# Tuning a helical minibinder against a Flavobacteriaceae arabinanase domain

An isoleucine on a beta strand of the target lies beneath three side chains of the starting design, a 70-residue minibinder with three helices. The target is an extracellular endo-alpha-(1->5)-L-arabinanase C-terminal domain-containing protein from Flavobacteriaceae. All structures and binding outcomes here are computed, and none rests on a measured affinity.

Target sequence: MKKFTFVCIFLGFASQAFAQLDEKQLAGSWNYIVETEQGPMTGILNFVSTEDGLSGKVTSDDGQSWVMDALEIIENNSLNFVITPQGETFKTNLIFKGKTFTGTSGPSYAPYKVSGVKARIIK

Starting binder: SDEEEEVAINLFLVSKDLIQLAQKGNKKAKKVFKRFRKALRKFESNPNATVEDGLKMYKKYYKLLEKIRQ

A model of the two together, with the target as the first chain:
């Protein structure tokens, strides 16, 4: 099965320095592609900033969704959370650069590569 | 720069749309996605790639995507 790695080199070559990742920057919808053994799969991450902190949900284009557990912003540019698709623990680590991210999600013995971009606002 | 980021986002979105169409059984989208993936790998591995190179790639594959959608 062919792995898909997308756009990180292009953005890294040209990116502006963002000093910090914060809840306002995360809030809203993000498109993702994850590279699984069965091929690339797509979906949406949704983040909501509330008085109690940041919450989030993963929705796959096949219609399944998972609430993010243990959601935490790490340092200035990364995000950790856990989802449990079909009862299996997927630890997720995402590294953000502006309106894009890369990272991994899955069981520790076989993490899948994931990438994403902030959803565009439709006029 | 904002221009570079926008090109990267647009390339990502073309990729996502092609994947979604291929997953629904669109054979033309599957073929176009294979070509796009190869071109993206070459683009990403080229240390001399420019924003203009990315924009040209986006315009080409956005046109192909639009033809598939009709």
């Amino acid at each position: 099965m062919k792995k898909f790695t997308f756009v990180c080199i292009f953005l890294g070559f040209a990116s502006q320095a963002f000093a910090q990742l914060d809840e306002k920057q995360l809030a809203g919808s993000w498109n993702y592609i994850v590279e699984t053994e069965q091929g690339p799969m797509t979906g949406i991450l949704n983040f909501v900033s509330t008085e109690d902190g940041l919450s989030g949900k993963v929705t796959s284009d096949d219609g399944q969704s998972w609430v993010m557990d243990a959601l935490e912003i790490i340092e200035n540019n990364s995000l950790n959370f856990v989802i449990t698709p079909q009862g299996e623990t997927f630890k997720t680590n995402l590294i953000f650069k502006g309106k894009t991210f890369t990272g991994t999600s899955g069981p520790s013995y076989a993490p899948y590569k994931v990438s994403g971009v902030k959803a565009r606002i439709i006029k | 720069s904002d221009e570079e980021e926008e090109v990267a986002i647009n390339l990502f979105l073309v990729s996502k749309d092609l994947i979604q169409l291929a997953q629904k059984g669109n054979k033309k989208a599957k073929k176009v996605f294979k070509r796009f993936r190869k071109a993206l790998r070459k683009f990403e591995s080229n240390p001399n790639a420019t924003v203009e190179d990315g924009l040209k790639m986006y315009k080409k594959y956005y046109k192909l995507l639009e033809k598939i959608r009709q």

That isoleucine is target I33. Binder helix 1 runs across it and the neighboring strands, while helix 2 meets the target's N-terminal segment. Each round mutates the template, meaning the best design so far, and is judged against it. Residues belong to the binder unless labeled as the target's.

Round 1. I19→M + R37→K + E44→L greatly reduces predicted binding. In helix 1, I19 rests on target I33, P40 and T42, and methionine keeps only the first two. In helix 2, K37 gives up the arginine's contacts with target K2 and F4, while L44 moves from target F6 to V7, F10 and L11. F33 also leaves target P40. The new hydrophobic contacts apparently cannot offset these losses, and the starting design remains the template.

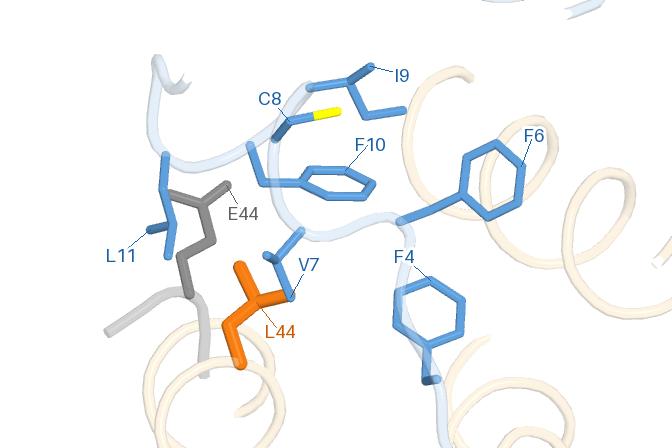
E44→L near target F6, V7, F10 and L11, with the old side chain gray, the new one orange and target residues blue. These views use one predicted model apiece and draw its polar contacts as dashes; the description keeps to bonds found in a majority of the models.

Round 2. With E5→S + F43→Y, predicted binding is reduced. E5, early in helix 1, lies against target L11 and K99 and hydrogen-bonds to the K99 backbone; the shorter serine only grazes target A14 and S15. In helix 2, Y43 loses the phenylalanine's contact with target F10. The binder shifts, plausibly because two supports go at once, and neither mutation is kept.

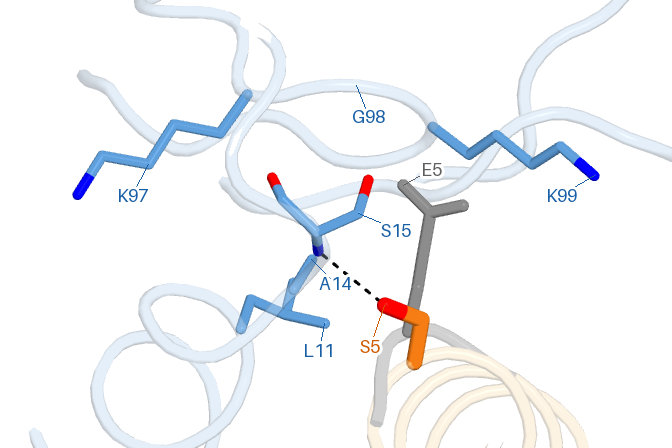
E5→S with target L11, A14, S15 and K99.

Round 3. I19→Y + Q23→I + V51→W leaves predicted binding greatly reduced. No reliable placement of the binder emerges, so the new contacts cannot be read. Tyrosine may be too large for the site of I19, and an isoleucine side chain cannot replace the hydrogen bond from Q23 to the target P40 backbone. V51, in helix 3, has no steady contact to lose. The template stands.

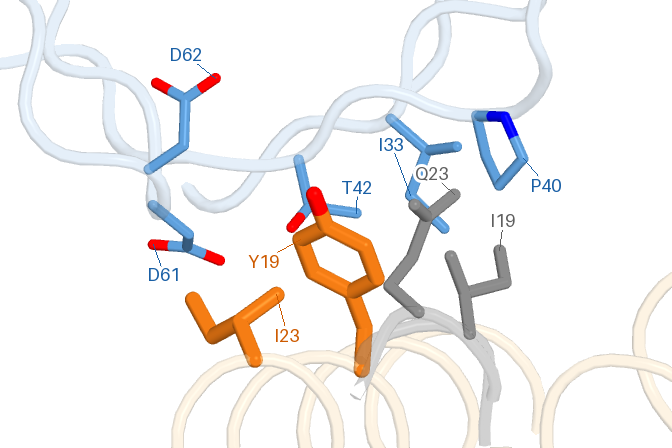
I19→Y and Q23→I with target I33, P40, T42 and D61.

Round 4. K16→V + K56→A improves predicted binding. K16, midway along helix 1, hydrogen-bonds to target N31 and the G43 backbone and lies across target I33 and T42. Valine keeps only the packing on those last two. A compact nonpolar group may suit this spot better than a flexible lysine, whose charge is costly to shield from water. Position 56 in helix 3 makes no steady contact either way but could contribute indirectly. Both mutations enter the template.

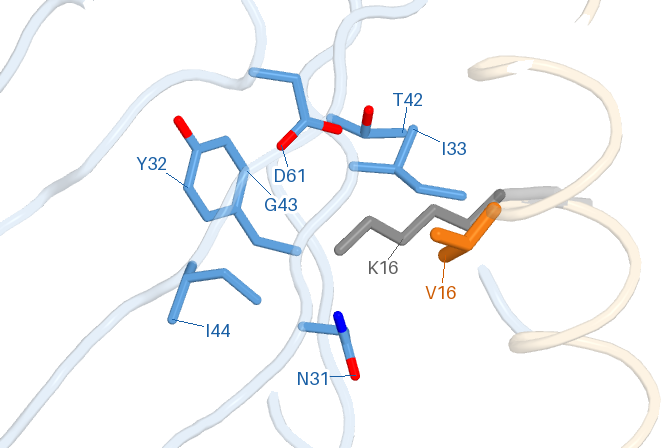
K16→V among target N31, I33, T42 and G43.

Round 5. F43→I + E44→R + E52→S reduces predicted binding. In the new template, F43 rests on target F4, and E44 touches target C8 and hydrogen-bonds to the backbone of target I9. Neither replacement holds a steady contact, and arginine cannot accept a hydrogen bond as glutamate does. With position 52 off the interface, a looser helix 2 is the likely cause. The set is dropped.

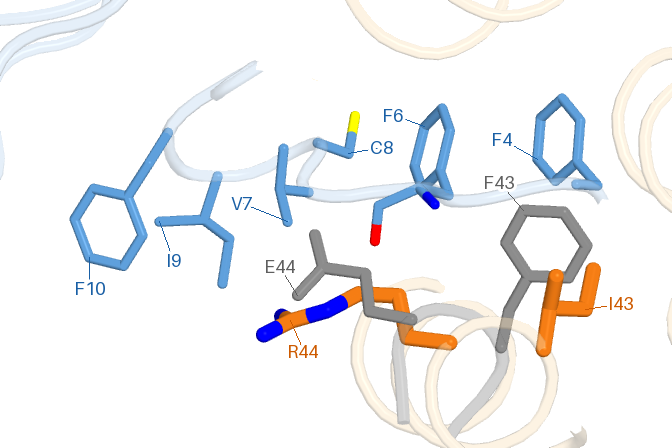
E44→R and F43→I beside target F4, C8 and I9.

Round 6. After E4→L + I9→V, predicted binding is essentially unchanged. L4, near the start of helix 1, loses the glutamate's packing on target F4 and its hydrogen bonds to target T5. V9 keeps target V117 but no longer reaches target K99. New contacts from L13 to target R120 and from Q20 to target D61 may compensate. The template keeps E4 and I9.

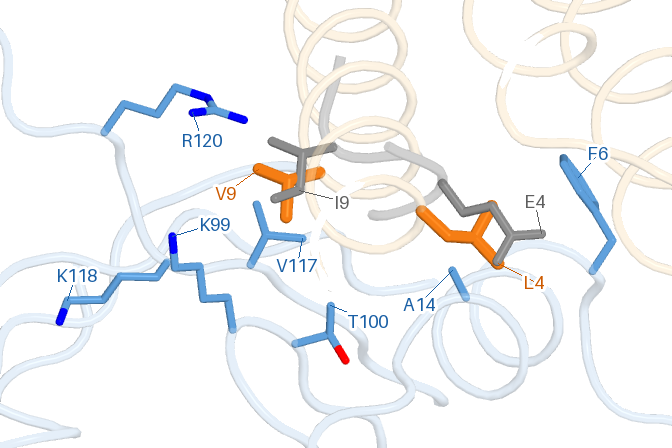
I9→V and E4→L with target F6, K99, V117 and R120.

Round 7. Predicted binding is reduced by V16→K + E44→D. The lysine regains its hydrogen bonds to target N31 and G43, yet the binder shifts and L13 leaves target N31. The shorter D44 trades target C8 and the backbone bond to target I9 for contact with target F10. Either mutation could be responsible, but restoring hydrogen bonds evidently does not guarantee a better model. Both are discarded.

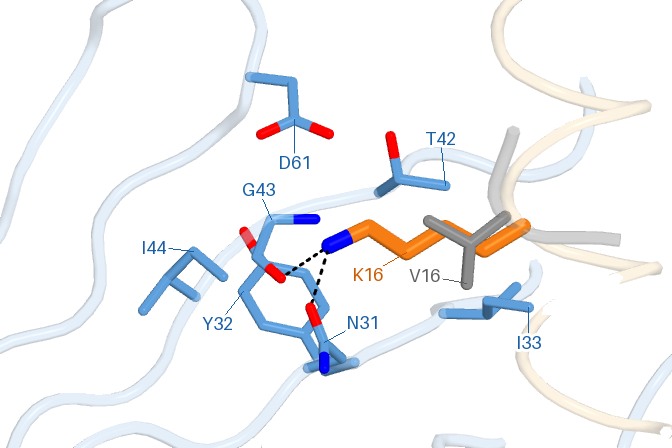
V16→K among target N31, I33, T42 and G43.

Round 8. A8→Y + F12→S greatly reduces predicted binding. F12 spreads its ring over target N31, Y32, I33, S115, G116 and V117, and also touches target I9, which A8 merely brushes. The variant has no trustworthy bound position. Serine cannot cover so broad a surface, which probably matters most, although the bulky Y8 could also interfere. The template is retained.

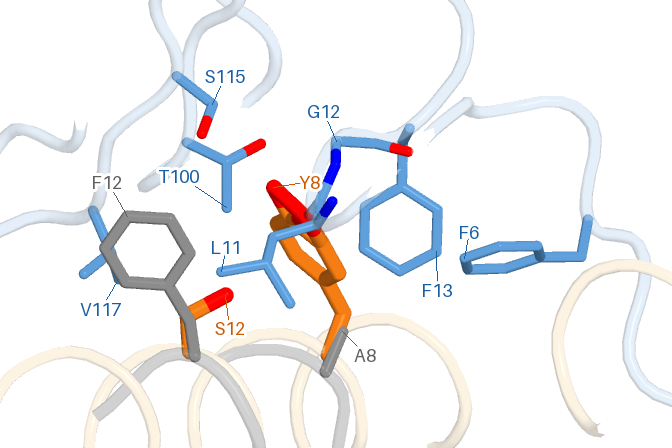
F12→S and A8→Y with target F6, S115 and V117.

Round 9. For I9→E + F43→V, predicted binding is sharply reduced. E9 still touches target K99 and V117 and adds a salt bridge to target R120, while V43 moves from target F4 to F6. However, E5 loses its backbone bond to target K99, L13 leaves target V117, and E44 leaves target C8. A charge beside the nonpolar target V117 may cost more than the salt bridge returns. Neither change survives.

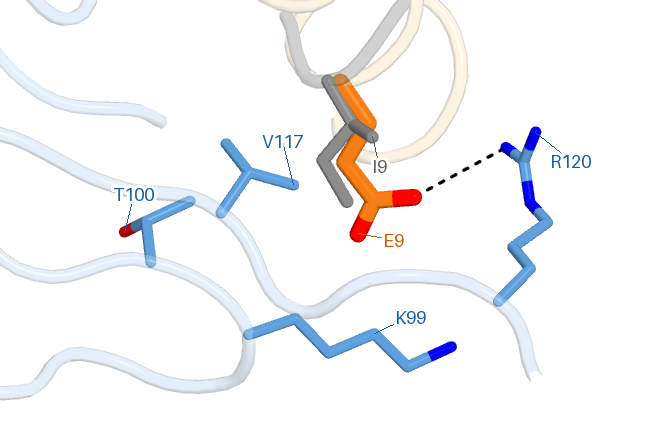
I9→E with target K99, V117 and R120.

Round 10. L11→Y + Q23→I brings greatly reduced predicted binding. Y11 reaches target F10, where leucine had no steady partner. I23 packs on target M41 but forfeits the hydrogen bond to the target P40 backbone, and E44 moves from target C8 to F6. As in round 3, losing the amide at position 23 is a plausible contributor, though it is not tested alone. The pair is set aside.

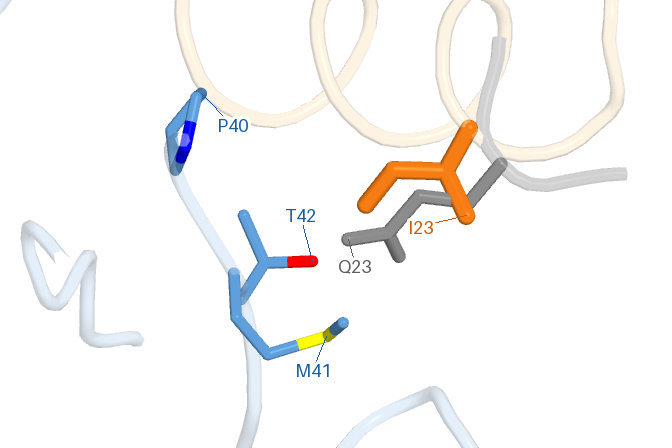
Q23→I beside target P40, M41 and T42.

Round 11. E4→S + L13→S + E52→R reduces predicted binding. S4 loses target F4 and T5, S13 loses the leucine's packing on target N31 and V117, and the binder shifts. Position 52 remains off the interface. Since the E4 contacts also vanish in round 6 without a net penalty, removing the hydrophobic L13 is the likelier explanation. The template stays.

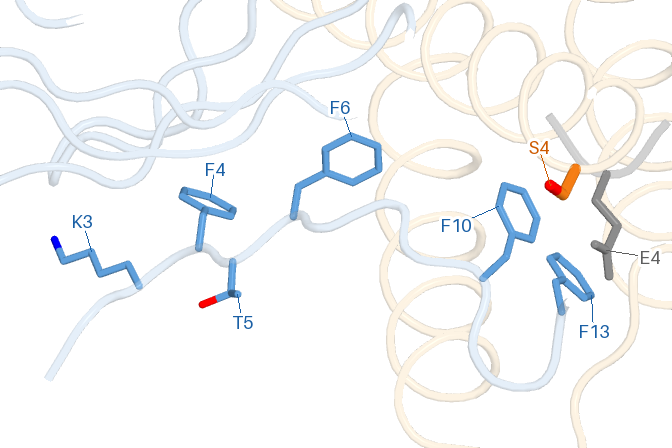
E4→S near target F4, T5 and F6.

Round 12. With S15→R + L40→N + E52→K, predicted binding is reduced. S15 in helix 1 only skims target I33, whereas arginine packs on it and forms a salt bridge with target E35. In helix 2, however, the polar N40 loses the leucine's contact with target C8, as does E44, and the binder moves. K52 has no steady partner. The helix 2 losses may mask any benefit of R15, and nothing is kept.

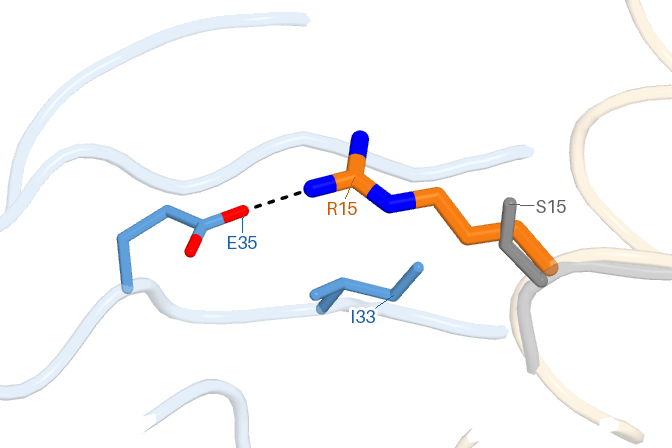
S15→R with target I33 and E35.

Round 13. E5→W + L13→E + T50→V greatly reduces predicted binding. W5 lies along target G98, K99 and T100 but lacks the glutamate's backbone hydrogen bond. E13 abandons target N31 and V117 for a salt bridge with target R120, and V50, in a loop, loses target M1. As in round 11, a polar residue at position 13 seems a poor substitute for leucine. All three are rejected.

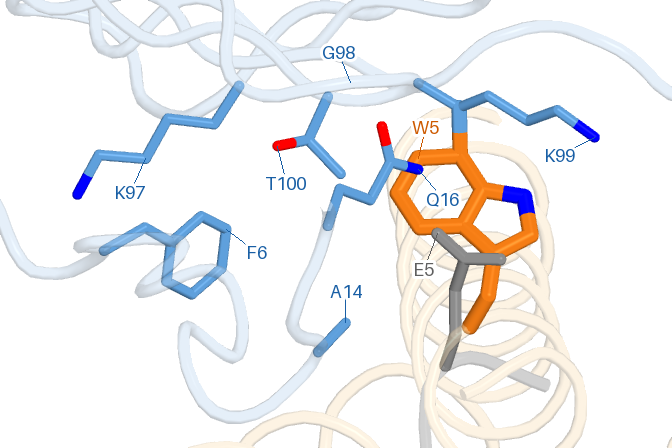
E5→W along target G98, K99 and T100.

Round 14. Predicted binding is improved by S15→H + R35→K. Where serine hardly reaches target I33, the histidine ring packs against it and against target I9 and F10. Q20 also gains a hydrogen bond to target T42. Position 35 in helix 2 has no steady contact before or after, so the wider coverage by H15 is the more likely source of the gain. Both mutations join the template.

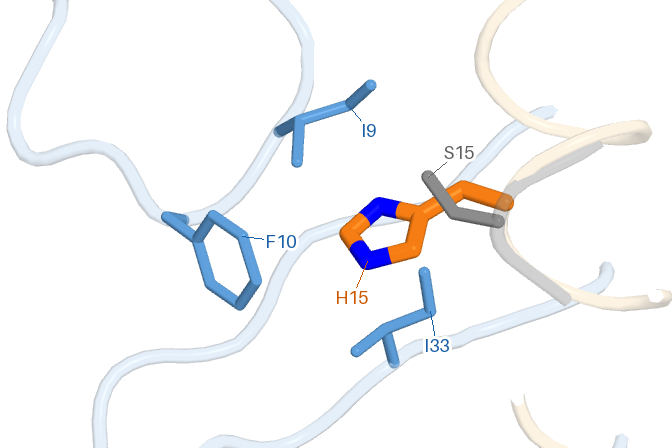
S15→H with target I9, F10 and I33.

Round 15. N10→D + Q23→N + M57→L improves predicted binding. In helix 1, D10 turns a glancing contact with target R120 into a salt bridge, and the E6 backbone gains a hydrogen bond to that arginine. N23 preserves the bond to the target P40 backbone with a shorter amide, while position 57 stays off the interface. Unlike E9 or E13, D10 pairs with target R120 without replacing a hydrophobic residue, which may explain the difference. All three are carried forward.

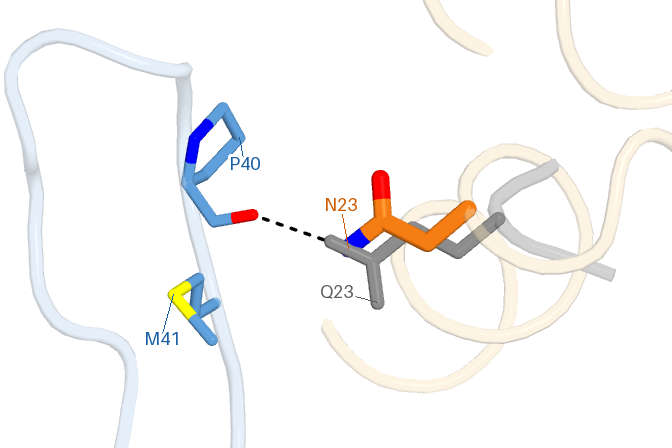
Q23→N beside target P40 and M41.

Round 16. E4→R + A8→S + I19→M leaves predicted binding greatly reduced. R4 loses target F4 and T5, and S8 loses the alanine's contact with target F6. M19 keeps the isoleucine's partners and adds target M41, but the binder shifts, and E5, E6 and V16 each lose a contact. Helix 1 appears less well seated, though no single mutation can be blamed. The template is unaltered.

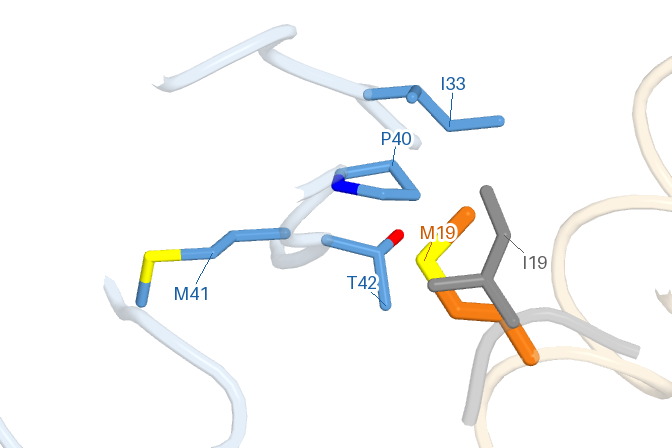
I19→M among target I33, P40, M41 and T42.

Round 17. Q20→R + L40→F reduces predicted binding. Q20 packs on and hydrogen-bonds to both target T42 and D61; arginine forms a salt bridge with D61 but releases T42. F40 makes no steady contact, where leucine grazed target I9. A neutral amide linking two partners may fit better than a long charged group holding one. Neither mutation is adopted.

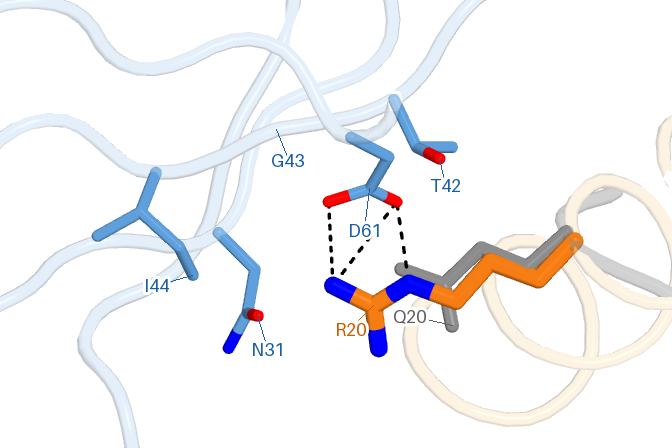
Q20→R with target T42 and D61.

The best design is the template from round 15, carrying N10→D + S15→H + K16→V + Q23→N + R35→K + K56→A + M57→L. Its predicted binding is greatly improved over the start, and its interface is modelled with confidence.

Final binder: SDEEEEVAIDLFLVHVDLIQLANKGNKKAKKVFKKFRKALRKFESNPNATVEDGLALYKKYYKLLEKIRQ

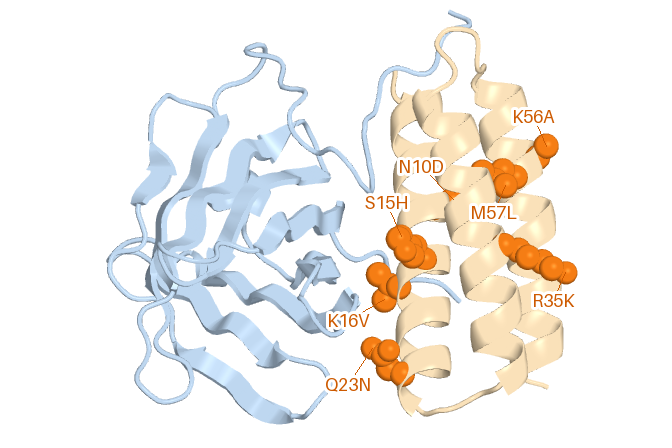
The whole final complex, with the target pale blue, the binder pale orange and side chains that differ from the start as orange spheres.

Because mutations come in groups, lessons about single positions are inferences. The predictions favor a largely nonpolar face on helix 1: an aromatic F12 across the target strands, branched side chains at 9 and 13 over target V117, and H15, V16 and I19 around target I33. Polar groups are favored at the rim, with E5 at the target K99 backbone, acids at 6 and 10 beside target R120, glutamine at 20 between target T42 and D61, and an amide at 23 for the target P40 backbone. On helix 2, the models favor keeping L40, F43 and E44, although their partners in the target's N-terminal segment vary. They argue against shrinking F12, replacing I19 with a longer or bulkier residue, or trading hydrophobic packing for a salt bridge.